Editing a minibinder against a Pasteurellaceae transcriptional regulator

The binder covers a largely helical, hydrophobic surface formed by both ends of the target chain, which may be a single domain of this regulator. Every structure and binding change described here comes from computation, not from experiment.

Target sequence: MHKETTLYDDLLEGLNAMRQHLKGETVEVRSETLSRPEKLAKTGEEVKTIRHHLNLSQTELAQKLKMSVKTLQNWEQGRSIPNVHSLMLLRMAQKEPKLFESVANL

Starting binder, 72 residues: RAYYFLGKNLSSSEAYYMVMRVAAMFNELHDQGRITEAEWDEYEELLRGYAARDPIYAEAYRELLRRRAAAQ

At the outset, the binder's first helix lies across target M88, L89, M92, L99 and V103, while its second runs along target Y8, L15, M18, R19 and L22. Edits always refer to the binder. Each mutant is built from and compared with the baseline, the best design so far.

1. What does M25->I/L46->F do to the starting design? Prediction: computed binding goes down sharply. In the first helix, I25 still touches target M92, L99 and V103, and in the second, F46 retains target L15, M18, R19 and L22. However, the binder shifts, and its V22 and Y43 lose target M92 and M18, respectively. Branching or added bulk may alter the fit even when the neighbors stay the same.

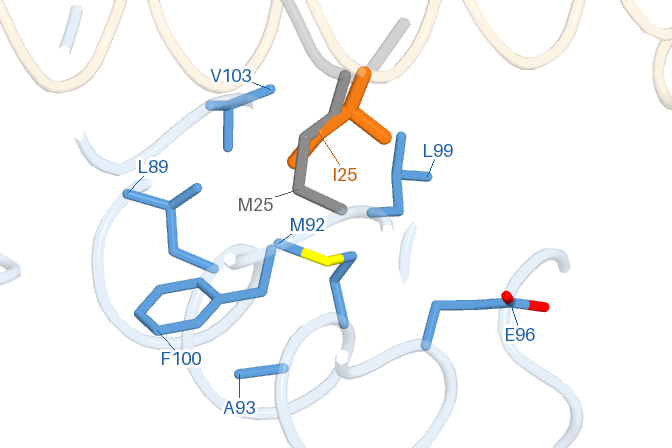
M25->I near target M92, L99 and V103, with the old side chain gray, the new one orange and target residues blue. Each close-up shows one of several predicted models, with close polar atoms joined by dashes; the text counts only contacts that most of the models share.

2. How does L6->F/L10->F, in the binder's opening loop, compare? Prediction: it is a better predicted binder and becomes the baseline. Position 6 trades target H21 for N83 and H85, while position 10 keeps target W75 and adds M67. The binder shifts, bringing its M18 against target H85 and its M25 against target F100. Flat rings plausibly suit these histidine, tryptophan and methionine surfaces, though neither edit can be credited alone.

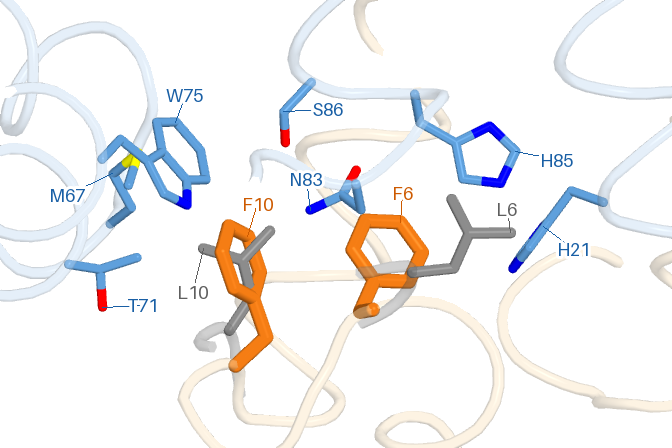
L6->F/L10->F with target H21, M67, W75, N83 and H85.

3. What follows from E14->L/M25->Y in the first helix? Prediction: the mutant ranks far lower. Binder E14 rests against target M67, whereas L14 only grazes target L65 and M67. Y25 reaches target L89 and A93 and hydrogen-bonds to the backbone of target E96 and F100, but binder A24 loses target V103. The new bonds may not repay the cost of fitting a large ring into this hydrophobic patch.

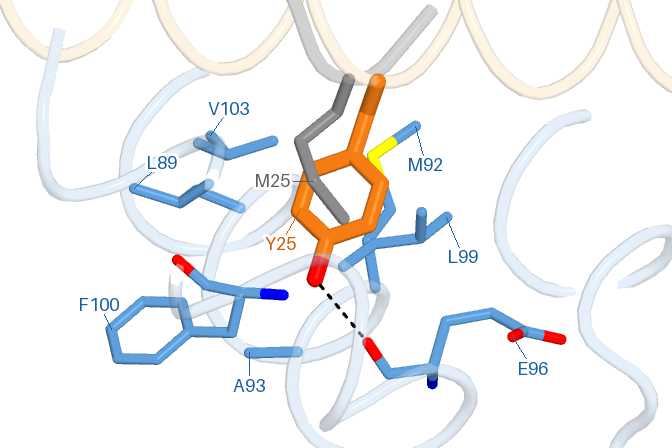
M25->Y among target L89, M92, A93, E96, L99, F100 and V103.

4. How does F6->Y/E42->F fare? Prediction: it is a much poorer predicted binder. With a hydroxyl added, loop position 6 leaves target N83 and H85 and finds no stable partner. In the second helix, F42 remains against target L15 and R19 but cannot form the glutamate's salt bridge to that arginine. Either loss could matter.

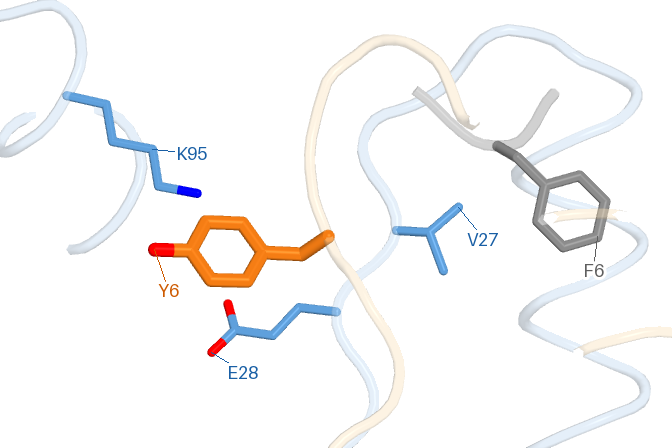
F6->Y shown with target V27, E28 and K95.

5. What is the effect of M25->K/R53->K? Prediction: computed binding goes down steeply. The binder adopts a different pose, with K25 beside target L7, D10 and L11, away from the methionine's hydrophobic patch, where a charge is probably costly to bury. In the second helix, K53 merely brushes target L22 and lacks the arginine's hydrogen bond to its backbone.

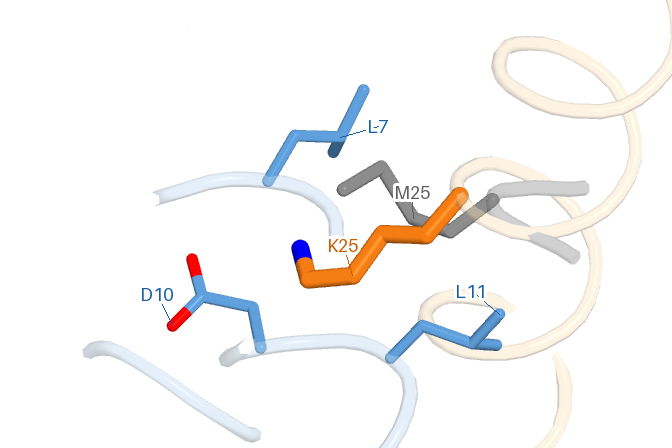
M25->K with target L7, D10 and L11.

6. Where does F26->L/L46->H rank? Prediction: far lower, and with no reliable placement on the target. In the baseline, binder F26 reaches from the first helix to target L11, L15, M88 and M92, while binder L46 covers target L15, M18 and R19. A smaller side chain at one site and a more polar one at the other probably weaken this shared hydrophobic center.

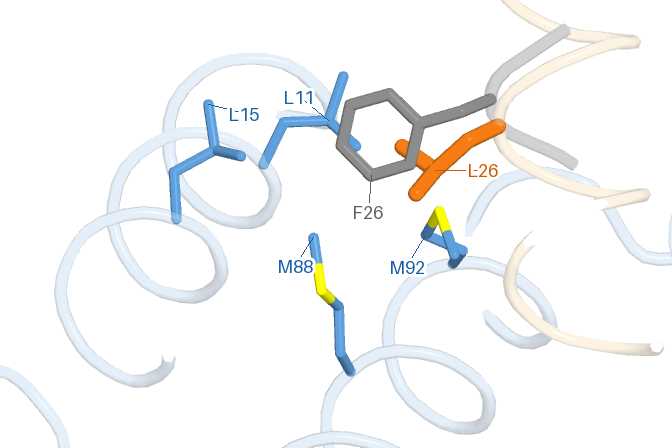
F26->L beside target L11, L15, M88 and M92.

7. What happens with the adjacent first-helix edits R21->Y/V22->I? Prediction: the pair is predicted to diminish binding greatly. Binder R21 hydrogen-bonds to the backbone of target K64, A104 and L106. In the shifted complex, Y21 bonds instead to the backbone of target H85, and position 22 moves from target H85 and L89 to G14 and M18. Tyrosine seems unable to replace arginine's several hydrogen-bond donors, although the larger isoleucine may also displace the helix.

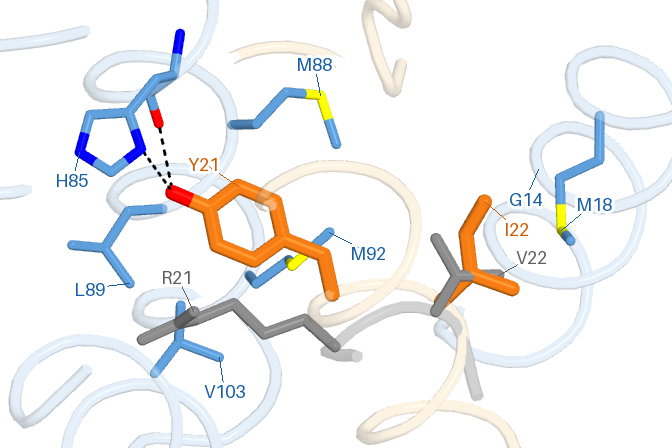
R21->Y/V22->I with target G14, M18, H85, M88, L89, M92 and V103.

8. What does M18->T/L29->F do in the same helix? Prediction: computed binding goes up, and this mutant is the new baseline. F29 keeps the leucine's contacts with target L7, E96 and L99 and adds L11 and M92, suggesting that the ring fills spare hydrophobic space. The smaller T18 retains target H85 and S86, both polar like itself, while giving up L65 and L89. Binder F10 also gains target N83, and binder I35 gains target Y8. The share due to each edit is unknown.

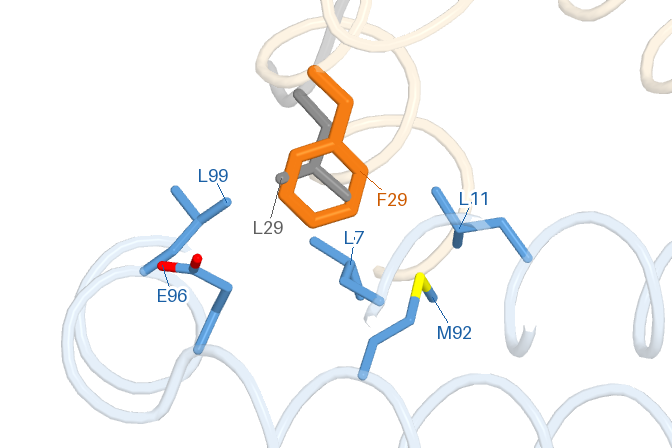
L29->F among target L7, L11, M92, E96 and L99.

9. How does F29->L/E39->L compare? Prediction: it ranks much lower and docks differently. L29 touches target L7, Y8 and L11, losing M92, E96 and L99. In the second helix, L39 still meets target Y8 but cannot hydrogen-bond to it as glutamate does. Since earlier baselines hold their pose with L29, the missing bond is a plausible contributor.

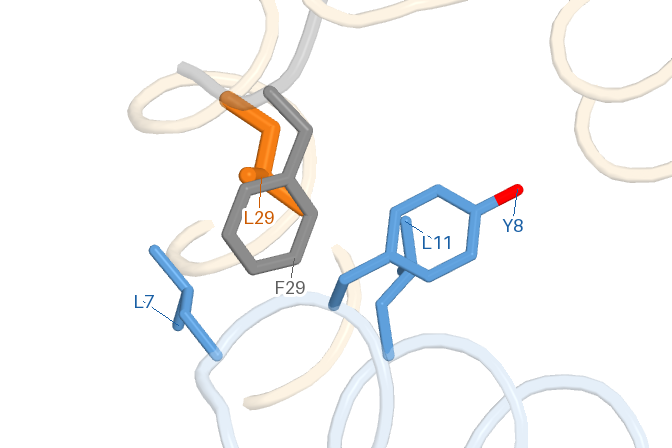
F29->L with target L7, Y8 and L11.

10. What comes of R21->E/Y50->W? Prediction: computed binding goes down heavily, and the placement is uncertain. Binder R21 now bonds to the backbone of target V103, A104 and L106. Glutamate might complement nearby target K66, but it cannot donate those bonds. In the second helix, tryptophan replaces a tyrosine that hydrogen-bonds to target H21 and nestles among target M18, L22, V84 and H85, where a larger ring may not fit.

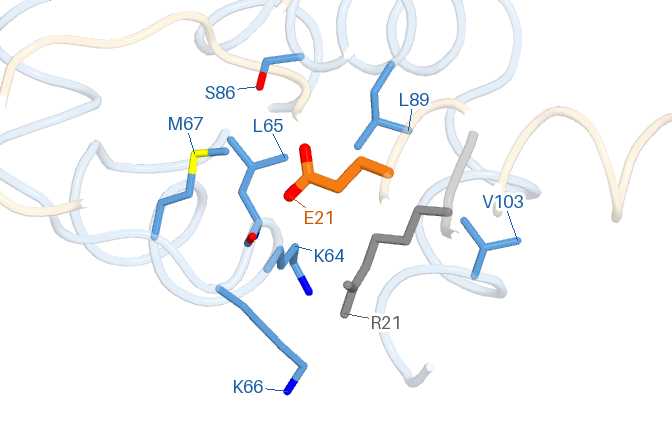
R21->E near target K64, K66, L89 and V103.

11. What about R21->V/R53->I? Prediction: this is a far poorer predicted binder, with no dependable docking arrangement. Valine lacks both the reach and the donors that binder R21 uses at the target's C-terminal end. Isoleucine could in principle suit target L22, which binder R53 touches, so position 21 is the likelier cause.

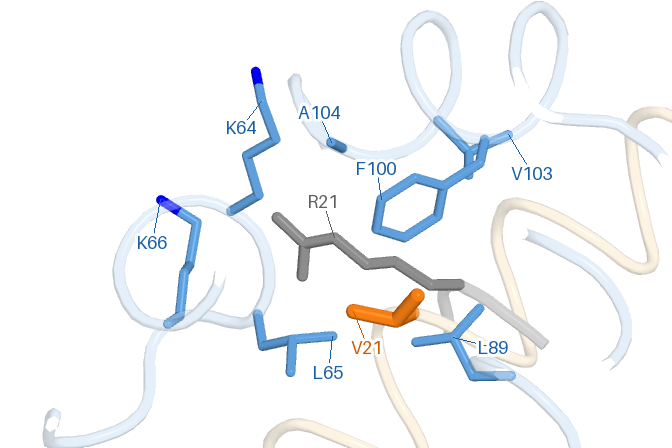
R21->V near target K66, L89, V103 and A104.

12. How does T18->M/E39->L fare? Prediction: it ranks far below the baseline. In a different pose, binder position 18 leaves target H85 and S86 for target A17, M18 and H21. Binder L39 only skims target Y8, L12 and L15, and the hydrogen bond to Y8 is again absent. Both edits remove polar groups that may help set the binder's orientation.

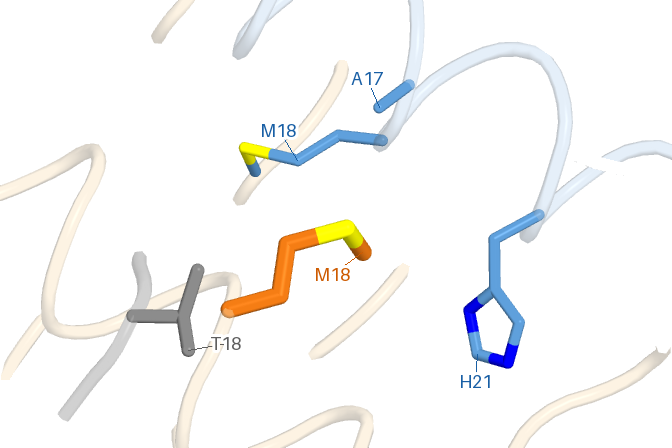
T18->M with target A17, M18 and H21.

13. What is the result of Y3->F/E14->Q? Prediction: computed binding goes down markedly, and no trustworthy complex emerges. Binder Y3, in the opening loop, has no persistent target partner, and binder E14 touches only target M67. These contacts do not explain so large an effect from removing a hydroxyl and a charge.

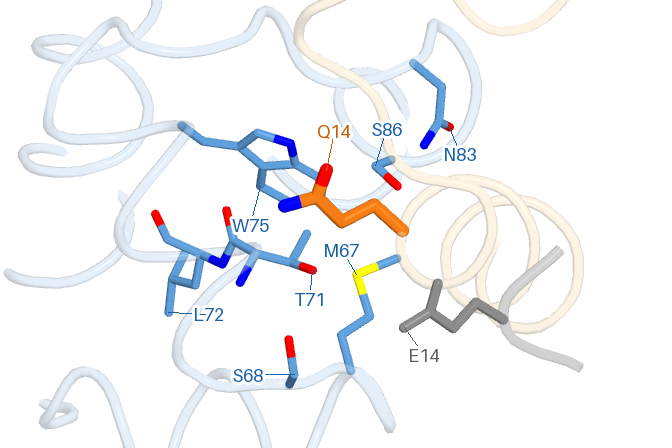
E14->Q near target M67, S68 and T71.

14. Where does R21->T/M25->K stand? Prediction: the edits are predicted to diminish binding severely, leaving the pose unresolved. Threonine is probably too short to reproduce binder R21's bonds to the target backbone. Lysine brings a charge to the site where binder M25 meets target M92, L99, F100 and V103, so two neighboring anchors are likely disturbed at once.

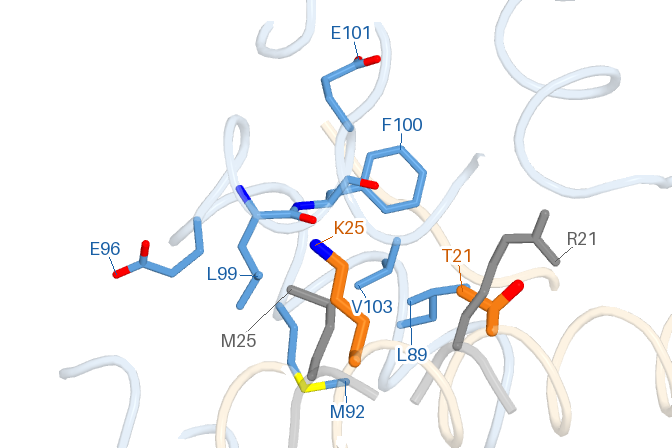
R21->T/M25->K with target L89, M92, L99, F100 and V103.

15. How does R21->M/F29->D perform? Prediction: it ranks much lower, without a convincing pose. Methionine resembles arginine's hydrocarbon stem but offers no side-chain donors to the target backbone. Aspartate replaces a ring lying against target L7, L11, M92 and L99, and its negative charge would sit near target E96, probably a poor match on both counts.

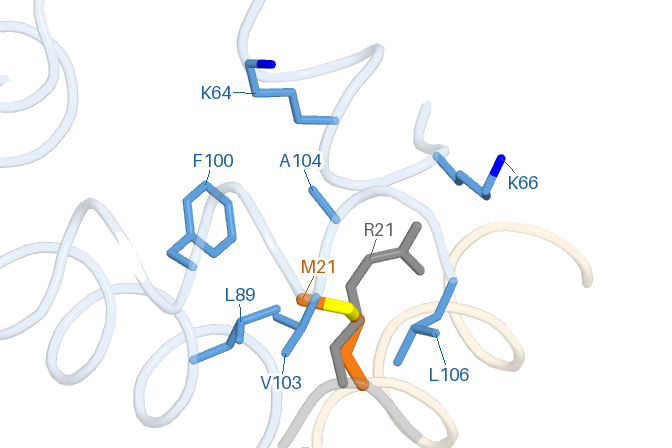
R21->M near target K66, L89, V103, A104 and L106.

16. What does T18->M/Y43->F give? Prediction: a much poorer predicted binder, docked differently. Binder F43, in the second helix, keeps the tyrosine's contacts with target L15 and M18, while position 18 again moves to target A17, M18 and H21. The repetition points toward T18->M, but earlier baselines accommodate methionine here, so any penalty probably depends on the surrounding sequence.

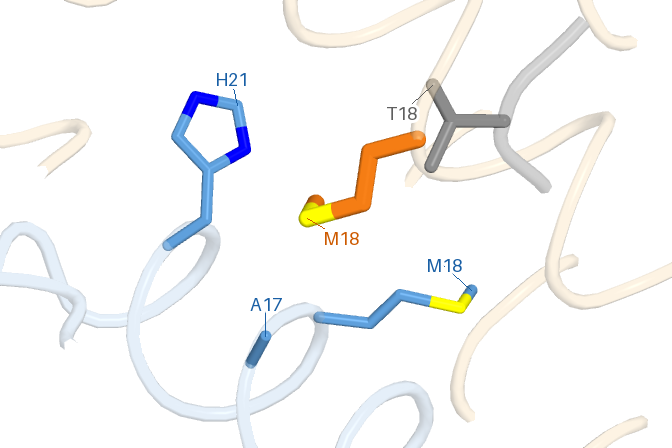
T18->M beside target A17, M18 and H21.

17. What is the effect of M25->F/R53->H? Prediction: computed binding goes down, though less drastically than in the preceding mutant. F25 keeps all the methionine's partners and adds target L89, while H53 has only a faint contact with target L22. Binder F26 loses target M92 and binder I35 loses target Y8, although new backbone hydrogen bonds appear elsewhere. The ring may suit the patch chemically yet disturb its neighbors.

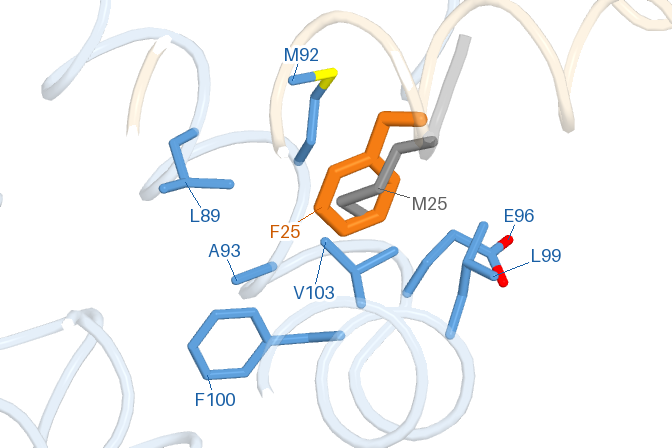
M25->F among target L89, M92, L99, F100 and V103.

18. How does M25->L/Y50->Q compare? Prediction: it ranks far lower. The binder shifts, and L25 keeps target M92 but exchanges L99, F100 and V103 for L7 and L11. Q50 retains target M18 and L22 while losing V84, H85 and the hydrogen bond to H21. A branched side chain may fit position 25 less well, and glutamine lacks tyrosine's broad face.

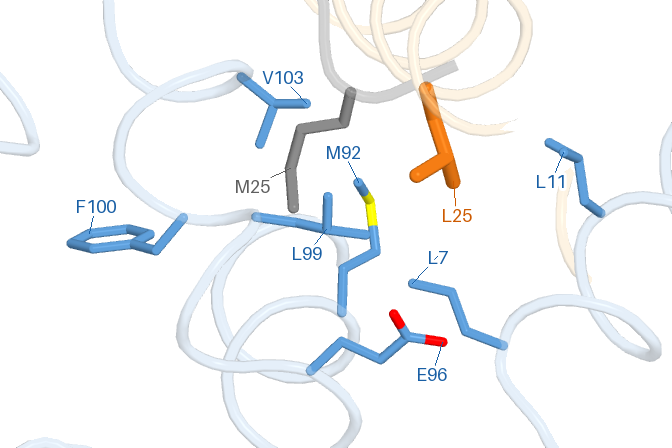
M25->L with target L7, L11, M92, L99, F100 and V103.

The best design is mutant 8, which carries L6->F/L10->F/M18->T/L29->F. It is a better predicted binder than the start, and its interface is modelled with confidence.

Final binder: RAYYFFGKNFSSSEAYYTVMRVAAMFNEFHDQGRITEAEWDEYEELLRGYAARDPIYAEAYRELLRRRAAAQ

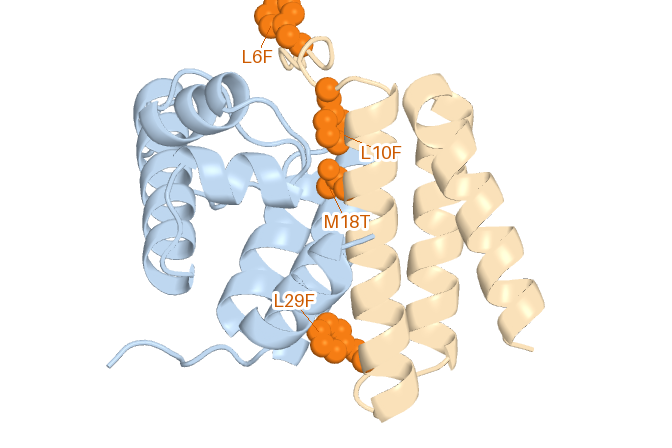
The whole final complex, with the target pale blue, the binder pale orange and side chains that differ from the start as orange spheres.

Because all edits come in pairs, preferences at single positions remain inferences. The predictions favor a hydrophobic center, with binder F26 and F29 against target L11 and M92, binder L46 against target L15 and M18, and flexible, unbranched M25 against target M92, L99, F100 and V103. They also favor phenylalanines at binder positions 6 and 10, though only F10 keeps steady contacts in the final complex, and a small polar T18 beside target H85 and S86.

Around that center, the predictions favor keeping binder R21 for the target's C-terminal backbone, despite the like charge of target K66. Binder E39 hydrogen-bonds to target Y8, binder E42 pairs with target R19, and binder Y50 supplies both a ring and a hydrogen bond to target H21. The changes to avoid, on these predictions, are charges at positions 25 and 29, branching or extra bulk at 25, a smaller or more polar center at 26 and 46, and hydrophobic replacements that remove the surrounding polar bonds.